User: The target is a host attachment protein, possibly just one domain of it. Its sequence is: MDKMKVGTGDWVVVCDGRKALILENIGDSMFPNLHTKEVHEHENERTSAQGADAPGSVQQSFGQARSSVEQTDWHDQAERAFLKQIADRLHHAVLSGETKAVTMVASPRALGMIRADYSDAVRKVLHGEVHKDLVKLPVYEIEKQLLA

My starting antibody Fv is: VH: QVQLTESGPGLVAPSQSLSITCTVSGFSLRWYDVHWVRQPPGKGLEWLVVILSDGSKYYNSALKSRLSISKDNSKSQVFLKMNSLQTDDTAMYYCARIFGMDYWGQGTTLTVSS VL: DIELTQSPATLSVTPGDSVSLSCRASQSISKVLHWYQQKSHESPRLLIKYVKFLMSGIPSRFSGSGSGTDFTLSINSVETEDFGMYFCQQDLKFPLTFGGGTKLEIK

Predicted structure:
């Protein structure tokens, strides 16, 4: 069996640190049909603001960020903030009854970041985490890879 | 029905290499990660390595220099190799699919002895 | 690496007793902690995922709690089939790590 198993009404969330696709299976487990429900994008950071404003770097052992660490922290903070928003959206979707099952499809880095931020409601309905970075593909190609 | 089955040499001399195969059925290695975990006799569980569905690999820090992992998606097989075996590598070796529905193989015993 | 410390190493109890097993992480792991049970001569099996969500078929006498660094597995009214080893495992950061285990044995 080469295809991912999804039930009717299951959500498949395909993301990285900058973009998330929320897909719903409007078919069934025998004949799945993924429909795009939502597209979420993180606003691109301004390269000039990050590079121009960052002072030189100093390595720290705890408690405080420095210039080069601040640049790295700022990128990580932006991605973490985006993924926290996705986790929050999933929380509300579960509470509102929009879905009863979620599978996450994301890079190892994105899954590592978002995994800490799931609510208990979301954790209860997580049916899978798939380490694949597919978010940059067109939706029809994502569907082919997940369901072919 | 999901199954994982380990097969390995059983007994190996010190300084030799271990090669173990995990054969899986009922799921695809394209979508699931496979882990290796060992358990020395009478001791606890020690996580060794994972190969993720995307082919990324992460290793136990202390064993990284001696471990390698690979897979063949079309054969549904995951391969573990460990070099420079010592007697304290004697253990039960398990392959497992940990997240989602939890599945472990029955394990294969490795004894490292002269 | 994130170190998990389980205590006590051994719990000796009579069936019907209620017990709690402790797992402490060396740094915050949020709620990304799982509990495994291993009976003699068997492979481990996942008992509880994400601190408190019982896997299918696990009796309701098992429960879990905690967040951050301190976690507890509780068994209300231990039954004879519950004796064995219990391991916590963090799943937040590679390398993944297990606790040293708690042995639950008959008094």
């Amino acid at each position: 069996m080469d295809k991912m198993k999804v039930g009717t009404g299951d959500w498949v969330v395909v993301c990285d640190g900058r973009k998330a696709l929320i897909l719903e299976n409007i078919g069934d487990s025998m004949f799945p049909n993924l429909h795009t429900k939502e597209v979420h994008e993180h606003e691109n950071e301004r390269t000039s603001a990050q590079g121009a404003d960052a002072p030189g770097s100093v390595q720290q052992s705890f408690g405080q960020a420095r210039s080069s660490v601040e640049q790295t922290d700022w990128h990580d903070q932006a991605e973490r903030a985006f993924l926290k928003q996705i986790a929050d959206r999933l929380h509300h979707a579960v509470l509102s009854g929009e879905t009863k099952a979620v599978t996450m499809v994301a890079s190892p880095r994105a899954l590592g970041m978002i995994r800490a931020d799931y609510s208990d409601a979301v954790r209860k309905v997580l049916h899978g985490e798939v380490h694949k970075d597919l978010v940059k593909l067109p939706v029809y190609e994502i569907e082919k890879q997940l369901l072919a | 029905q999901v199954q994982l089955t380990e097969s390995g040499p059983g007994l190996v001399a010190p300084s030799q290499s271990l090669s173990i195969t995990c054969t899986v059925s009922g799921f695809s290695l394209r979508w699931y990660d496979v882990h290796w975990v060992r358990q020395p006799p009478g001791k606890g569980l020690e996580w060794l390595v994972v190969i993720l569905s995307d082919g990324s690999k992460y290793y136990n820090s202390a064993l990284k220099s001696r471990l390698s992992i690979s897979k063949d998606n079309s054969k549904s097989q995951v391969f573990l190799k460990m070099n420079s075996l010592q007697t304290d590598d004697t253990a039960m070796y398990y392959c497992a699919r940990i997240f989602g529905m939890d599945y472990w193989g029955q394990g294969t015993t490795l004894t490292v002895s002269s | 690496d994130i170190e998990l410390t389980q205590s006590p190493a051994t719990l000796s109890v009579t069936p019907g007793d209620s017990v709690s097993l402790s797992c402490r992480a060396s740094q915050s792991i949020s709620k990304v902690l799982h509990w495994y049970q291993q009976k003699s001569h068997e492979s481990p099996r996942l008992l509880i995922k994400y601190v408190k969500f019982l896997m299918s078929g696990i009796p309701s006498r098992f429960s879990g709690s905690g967040s951050g660094t301190d976690f507890t597995l509780s068994i209300n009214s231990v039954e004879t089939e519950d004796f064995g080893m219990y391991f916590c495992q963090q799943d937040l950061k590679f390398p993944l790590t297990f606790g040293g285990g708690t042995k639950l044995e008959i008094k």

Where is the site?

Reply: It spans a helical stretch including target Arg115, Asp120 and Arg123, a strand running through His131, and residues near both termini. All structures and outcomes here are computed, and none comes from an assay. Numbering is sequential along each chain; binder residues are marked VH or VL, and the rest belong to the target.

User: VH Tyr58 grazes Pro108, and VH Ile98 has no lasting target contact. Does changing VH Tyr58 to Glu and VH Ile98 to Asn reduce binding?

Reply: No, predicted binding increases, and this variant becomes the parent sequence. Neither new residue steadily touches the target. Elsewhere, VH Phe99 shifts from Gly128 and Glu129 to His131, VL Tyr50 gains packing on Arg115 and a hydrogen bond to Glu129, and VL Lys49 loses its bond to the Leu126 backbone. The benefit seems indirect and cannot be assigned to either edit.

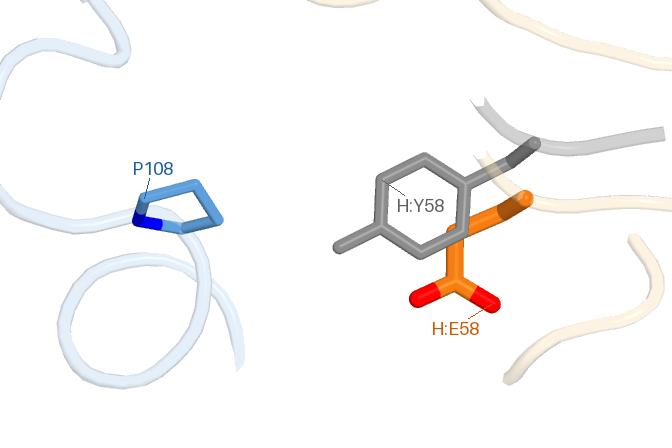
VH Tyr58 to Glu near Pro108, with the old side chain gray, the new one orange and the target blue. In every panel, a dashed line is a polar contact in that particular model; the description keeps to bonds found in a majority of the models.

User: VL Lys52 forms a salt bridge with Asp120, and VL Leu92 rests against Ala116. Which way does affinity shift with VL Lys52 to Arg and VL Leu92 to Asp?

Reply: Sharply downward in the prediction, so the parent sequence stays. No reliable pose emerges. Arginine keeps the charge but is bulkier, while aspartate puts a charge against a nonpolar methyl group; either could be responsible.

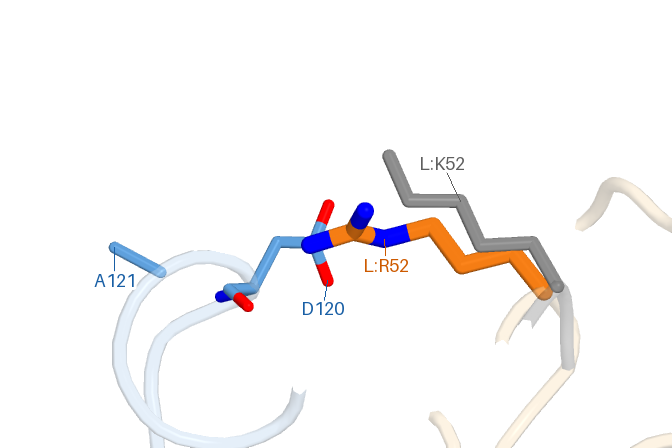
VL Lys52 to Arg with Asp120 and Ala121, overlaid on the parent pose.

User: VH Ser56 only brushes Pro108. With VH Ser56 to Val, plus VL Leu92 to Val beside Ala116, does the variant hold on as well?

Reply: No, it is predicted to hold on far less well and is set aside. Its placement is uncertain. Valine's branching near the backbone might disturb either loop, but such light contacts hardly explain the loss.

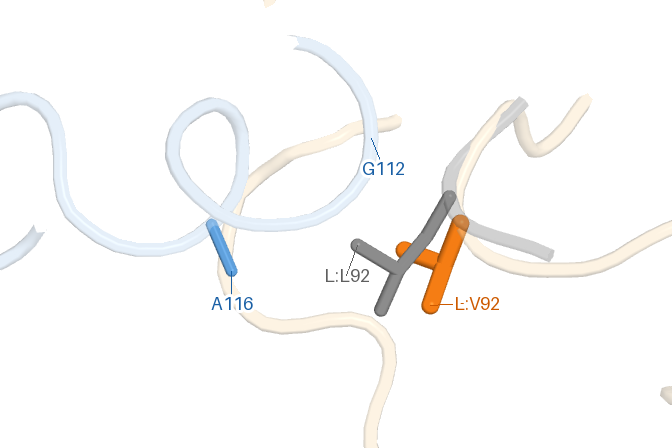
VL Leu92 to Val with Gly112 and Ala116, overlaid on the parent pose.

User: VH Asp54 touches Pro108 and bonds backbone to backbone with His131. VL Ser30 sits against Ala116, hydrogen-bonding to its backbone. After VH Asp54 to His and VL Ser30 to Tyr, does binding go down?

Reply: Yes, predicted binding falls steeply, and the edits are dropped. The model finds no convincing arrangement. Both small residues lie close to the target backbone, where rings may not fit.

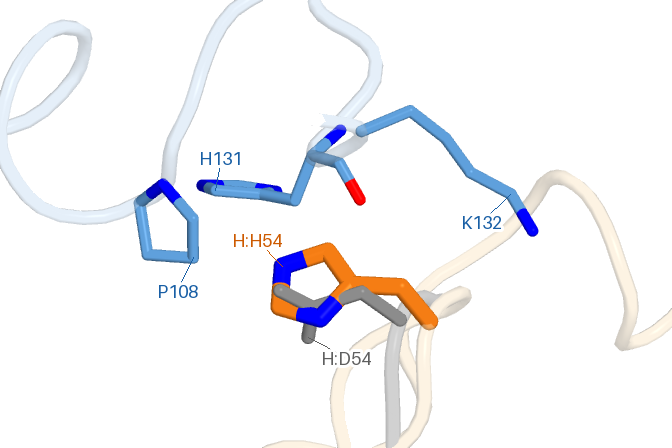
VH Asp54 to His with Pro108, His131 and Lys132, overlaid on the parent pose.

User: VL Lys31 pairs with Asp120, and VL Val32 leans on Arg115. Does changing VL Lys31 to Trp and VL Val32 to Tyr reduce binding?

Reply: Yes, greatly, according to the prediction, so neither is kept. The complex is poorly defined. Tryptophan cannot replace the salt bridge, and adjacent aromatic rings may crowd the helix.

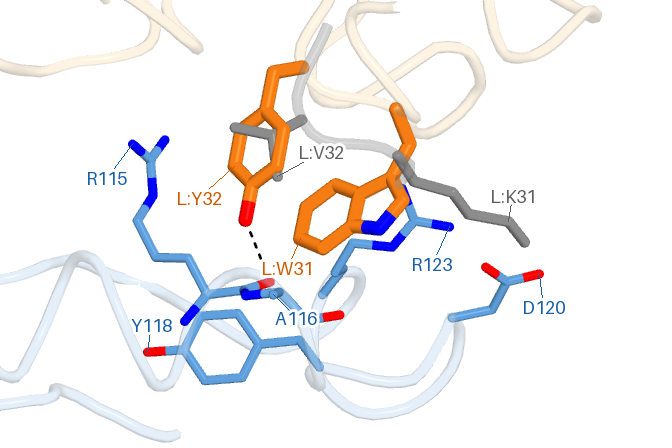
VL Lys31 to Trp and VL Val32 to Tyr near Arg115, Asp120 and Arg123.

User: VH Ser53 hydrogen-bonds to the His131 backbone. Predict the shift for VH Ser53 to Asp, with VL Val32 to Ile beside Arg115.

Reply: Downward; affinity likely drops a long way, and the parent sequence stands. No dependable pose appears. Aspartate cannot donate a hydrogen bond as serine can, and even isoleucine's extra carbon might be too much.

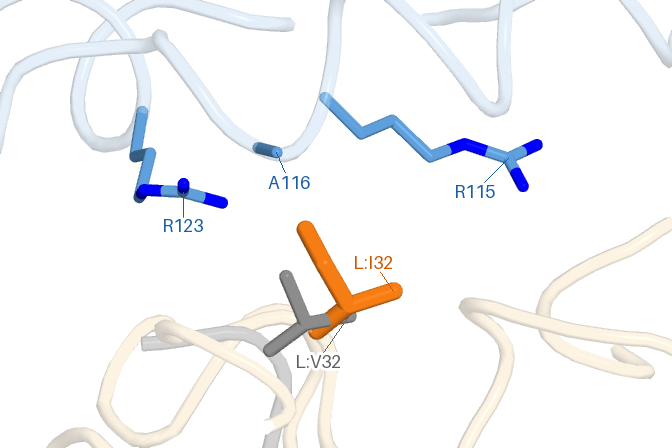
VL Val32 to Ile near Arg115, Ala116 and Arg123.

User: VH Arg30 bonds through its backbone to Lys132, whose like charge lies close. With VH Arg30 to Trp, and VH Ser53 to Met at the His131 backbone, does the variant hold on as well?

Reply: No, its modelled hold is much weaker, and it is discarded. The docking is unresolved. Removing the like charge does not rescue the pair. Both variants lacking the VH Ser53 hydroxyl fare badly, suggesting it matters, though neither isolates it.

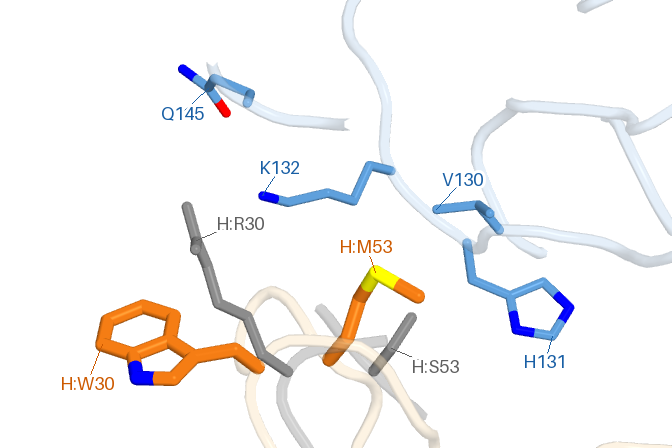
VH Arg30 to Trp and VH Ser53 to Met near Val130, His131, Lys132 and Gln145.

User: VH Phe99 lies against His131. After VH Phe99 to Trp, with VH Arg30 to Ile next to Lys132, does binding go down?

Reply: Yes, computed binding drops heavily, so the parent sequence remains. The binder has no clear position. Tryptophan may be too large beside His131, or branched isoleucine may distort its loop.

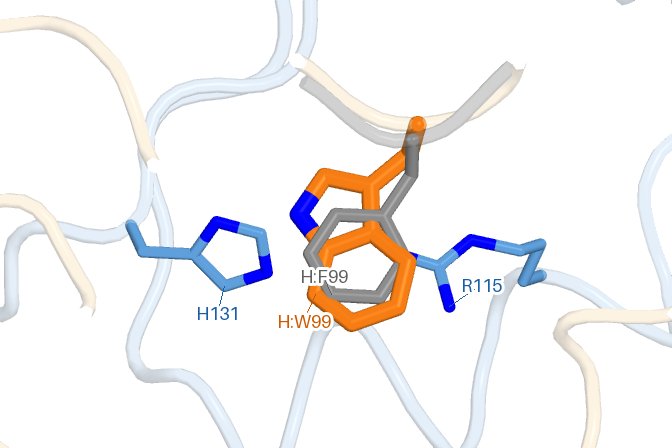
VH Phe99 to Trp with Arg115 and His131, overlaid on the parent pose.

User: VH Leu52 contacts Pro108 and His131, and the VL Asp91 backbone bonds to Arg115. Does changing VH Leu52 to Lys and VL Asp91 to Trp reduce binding?

Reply: Yes, the predicted reduction is large, and both are left behind. No trustworthy complex forms. Lysine brings charge to a contact that seems to suit a nonpolar residue, while tryptophan removes a negative charge near Arg115.

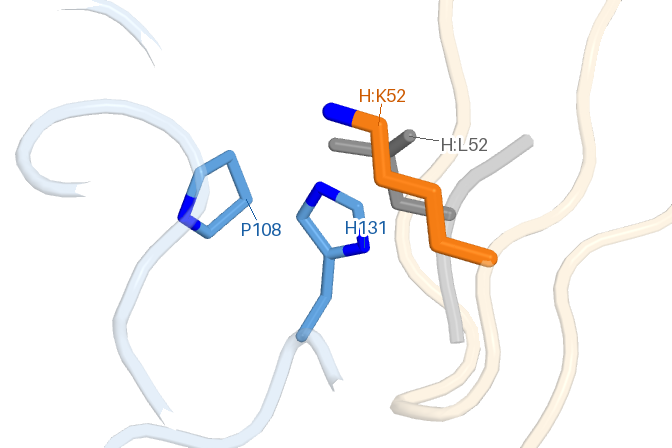
VH Leu52 to Lys near Pro108 and His131.

User: VL Phe53 lies across Asp120, Arg123 and Lys124. Which way does affinity move with VL Phe53 to Tyr, plus VH Arg30 to Tyr beside Lys132?

Reply: Far downward in the model, leaving the parent sequence unchanged. The pose is uncertain. The added hydroxyl may not fit against the helix, or a ring may be awkward at VH position 30.

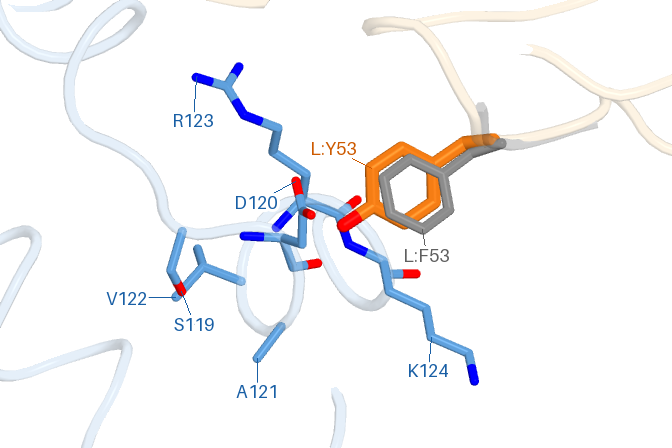
VL Phe53 to Tyr near Asp120, Arg123 and Lys124, overlaid on the parent pose.

User: Returning to the residues facing Asp120 and Arg115, does a variant with VL Lys31 to Trp and VL Val32 to Arg hold on as well?

Reply: No, it is expected to hold on much less well and is not kept. It docks differently: VL Trp31 settles against target Phe31, Pro32 and Ala148 and bonds to the Pro32 backbone, while VL Arg32 forms a salt bridge with Glu143. Losing the Asp120 pairing and bringing positive charge toward Arg115 plausibly disfavors the original pose.

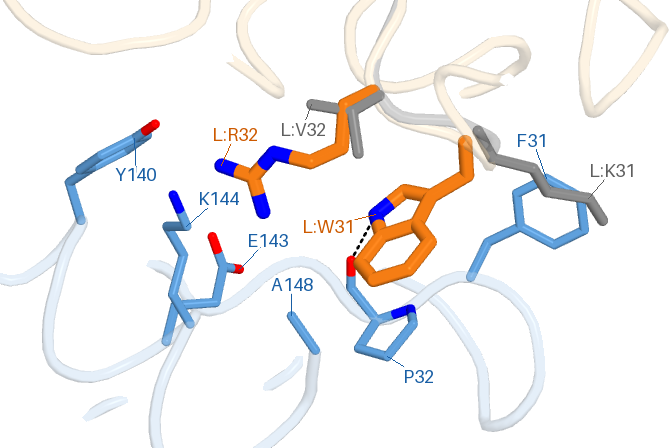
VL Lys31 to Trp and VL Val32 to Arg near target Phe31, Pro32, Glu143 and Ala148, with the parent overlaid on the variant's pose.

User: VL Tyr50 touches Arg115 and Arg123 and bonds to Glu129. After VL Tyr50 to Val, with VL Ser30 to Phe at Ala116, does binding go down?

Reply: Yes, predicted binding falls sharply, and the parent sequence stays. The model cannot place the binder with confidence. Both edits remove hydrogen-bonding hydroxyls, and valine probably lacks the reach to cover the arginines.

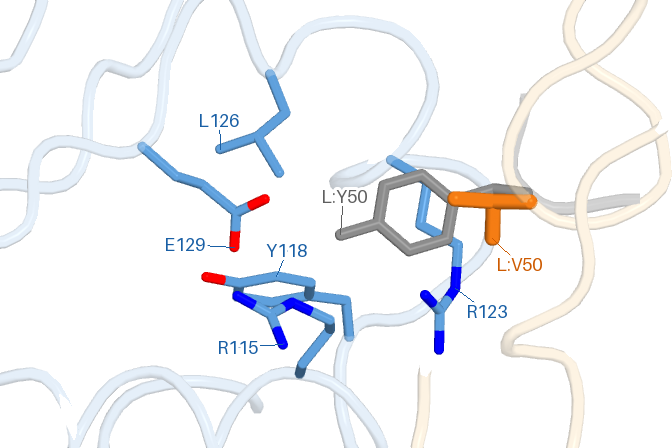
VL Tyr50 to Val with Arg115, Arg123 and Glu129, overlaid on the parent pose.

User: VL Leu96 has no persistent target contact. Does changing VL Leu96 to Phe, with VL Phe53 to Ile over Asp120, Arg123 and Lys124, reduce binding?

Reply: No, predicted binding increases, making this the parent sequence. VL Ile53 keeps Arg123 and Lys124 but leaves Asp120, and VL Phe96 makes no steady contact. VH Ser28 gains a hydrogen bond to Asp2, VH Phe99 now reaches Arg115, and VL Tyr50 bonds to that arginine, while VL Leu92 leaves Ala116. Isoleucine may suit the hydrocarbon stems of Arg123 and Lys124, or phenylalanine may reseat the loops; the effects cannot be separated.

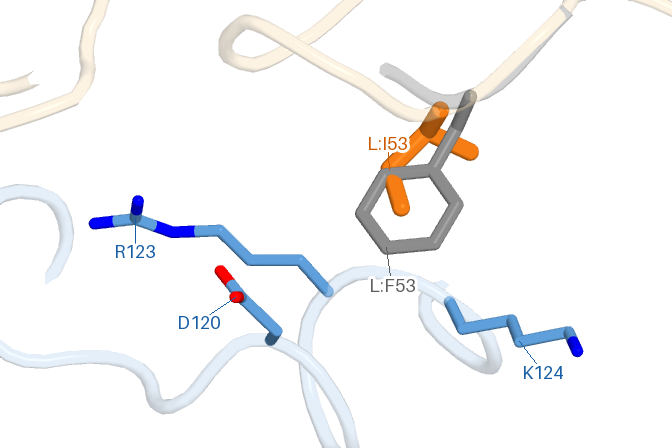
VL Phe53 to Ile near Asp120, Arg123 and Lys124.

User: VH Trp31 covers Val130, Lys132, Gln145 and Leu146. VH Asp54 touches Pro108, His131 and Lys132, with its backbone bond to His131. Predict the shift for VH Trp31 to Asn and VH Asp54 to Phe.

Reply: Downward; affinity likely drops greatly, so neither is adopted. No credible pose is found. Asparagine probably cannot cover that broad, partly nonpolar patch, and a ring again replaces VH Asp54.

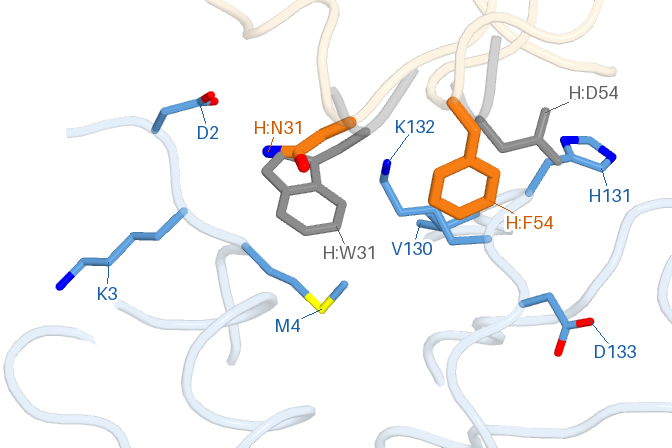
VH Trp31 to Asn and VH Asp54 to Phe near Val130, His131 and Lys132, overlaid on the parent pose.

User: VH Ser28 bonds to Asp2. VH Arg30 now forms a salt bridge with Asp2 and bonds to the Asp2 and Gln145 backbones, besides Lys132. With VH Ser28 to Thr and VH Arg30 to Gly, does the variant hold on as well?

Reply: Yes, about as well in the prediction, so the parent sequence stays. VH Thr28 has no steady contact, VH Gly30 retains only its backbone bond to Lys132, and the VL Lys31 backbone gains a bond to Arg123. The Asp2 contacts appear dispensable, perhaps because that terminus is flexible.

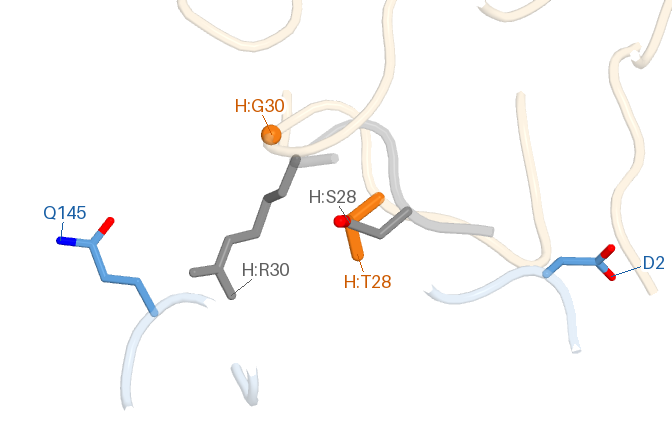
VH Ser28 to Thr and VH Arg30 to Gly near Asp2 and Gln145.

User: After VH Arg30 to Lys at those same contacts, and VH Phe99 to Leu against Arg115 and His131, does binding go down?

Reply: No, predicted binding stays roughly level, and the parent sequence is retained. VH Lys30 keeps just the backbone bond to Lys132, while VH Leu99 touches both Arg115 and His131. Moderate nonpolar bulk seems sufficient there.

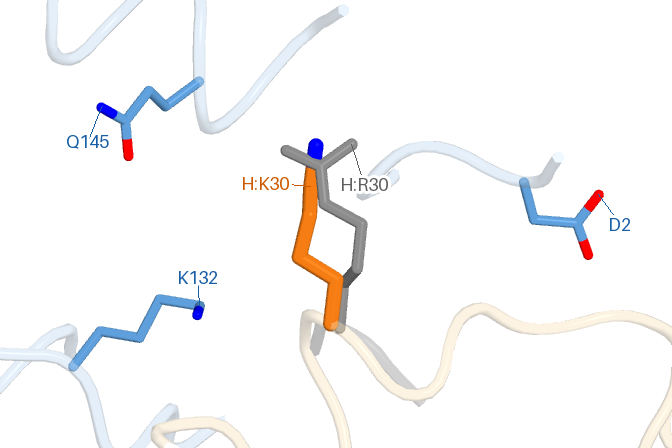
VH Arg30 to Lys near Asp2, Lys132 and Gln145.

User: Which design is best overall, and what does this target want?

Reply: The best carries VH Tyr58 to Glu, VH Ile98 to Asn, VL Phe53 to Ile and VL Leu96 to Phe. It is predicted to bind far better than the start, with a confidently modelled interface.

Its sequence is: VH: QVQLTESGPGLVAPSQSLSITCTVSGFSLRWYDVHWVRQPPGKGLEWLVVILSDGSKEYNSALKSRLSISKDNSKSQVFLKMNSLQTDDTAMYYCARNFGMDYWGQGTTLTVSS VL: DIELTQSPATLSVTPGDSVSLSCRASQSISKVLHWYQQKSHESPRLLIKYVKILMSGIPSRFSGSGSGTDFTLSINSVETEDFGMYFCQQDLKFPFTFGGGTKLEIK

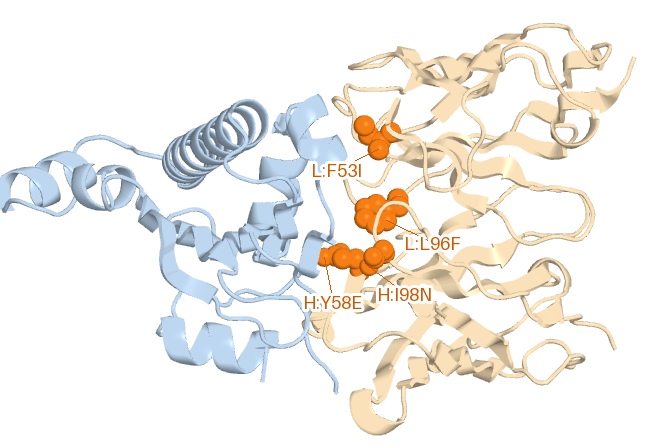
The whole final complex, with the target pale blue, the binder pale orange and the changed side chains as orange spheres.

Along the strand, the predictions favor broad aromatic VH Trp31 over Val130 and Leu146, nonpolar VH Leu52 at Pro108, and small polar VH Asp33, Ser53 and Asp54 bonding to His131. VH position 99 accepts Phe or Leu between His131 and Arg115.

Along the helix, they favor positive VL Lys31 and Lys52 at Asp120, negative VL Asp91 and compact VL Val32 at Arg115, and small VL Ser30 at Ala116. VL Tyr50 links Arg115 to Glu129, and nonpolar VL Ile53 meets Arg123 and Lys124. The Asp2 contacts look optional.

They disfavor rings replacing small residues near the target backbone, and the loss of core hydroxyls or charge pairs. Because every edit comes paired, these preferences for individual positions remain inferences.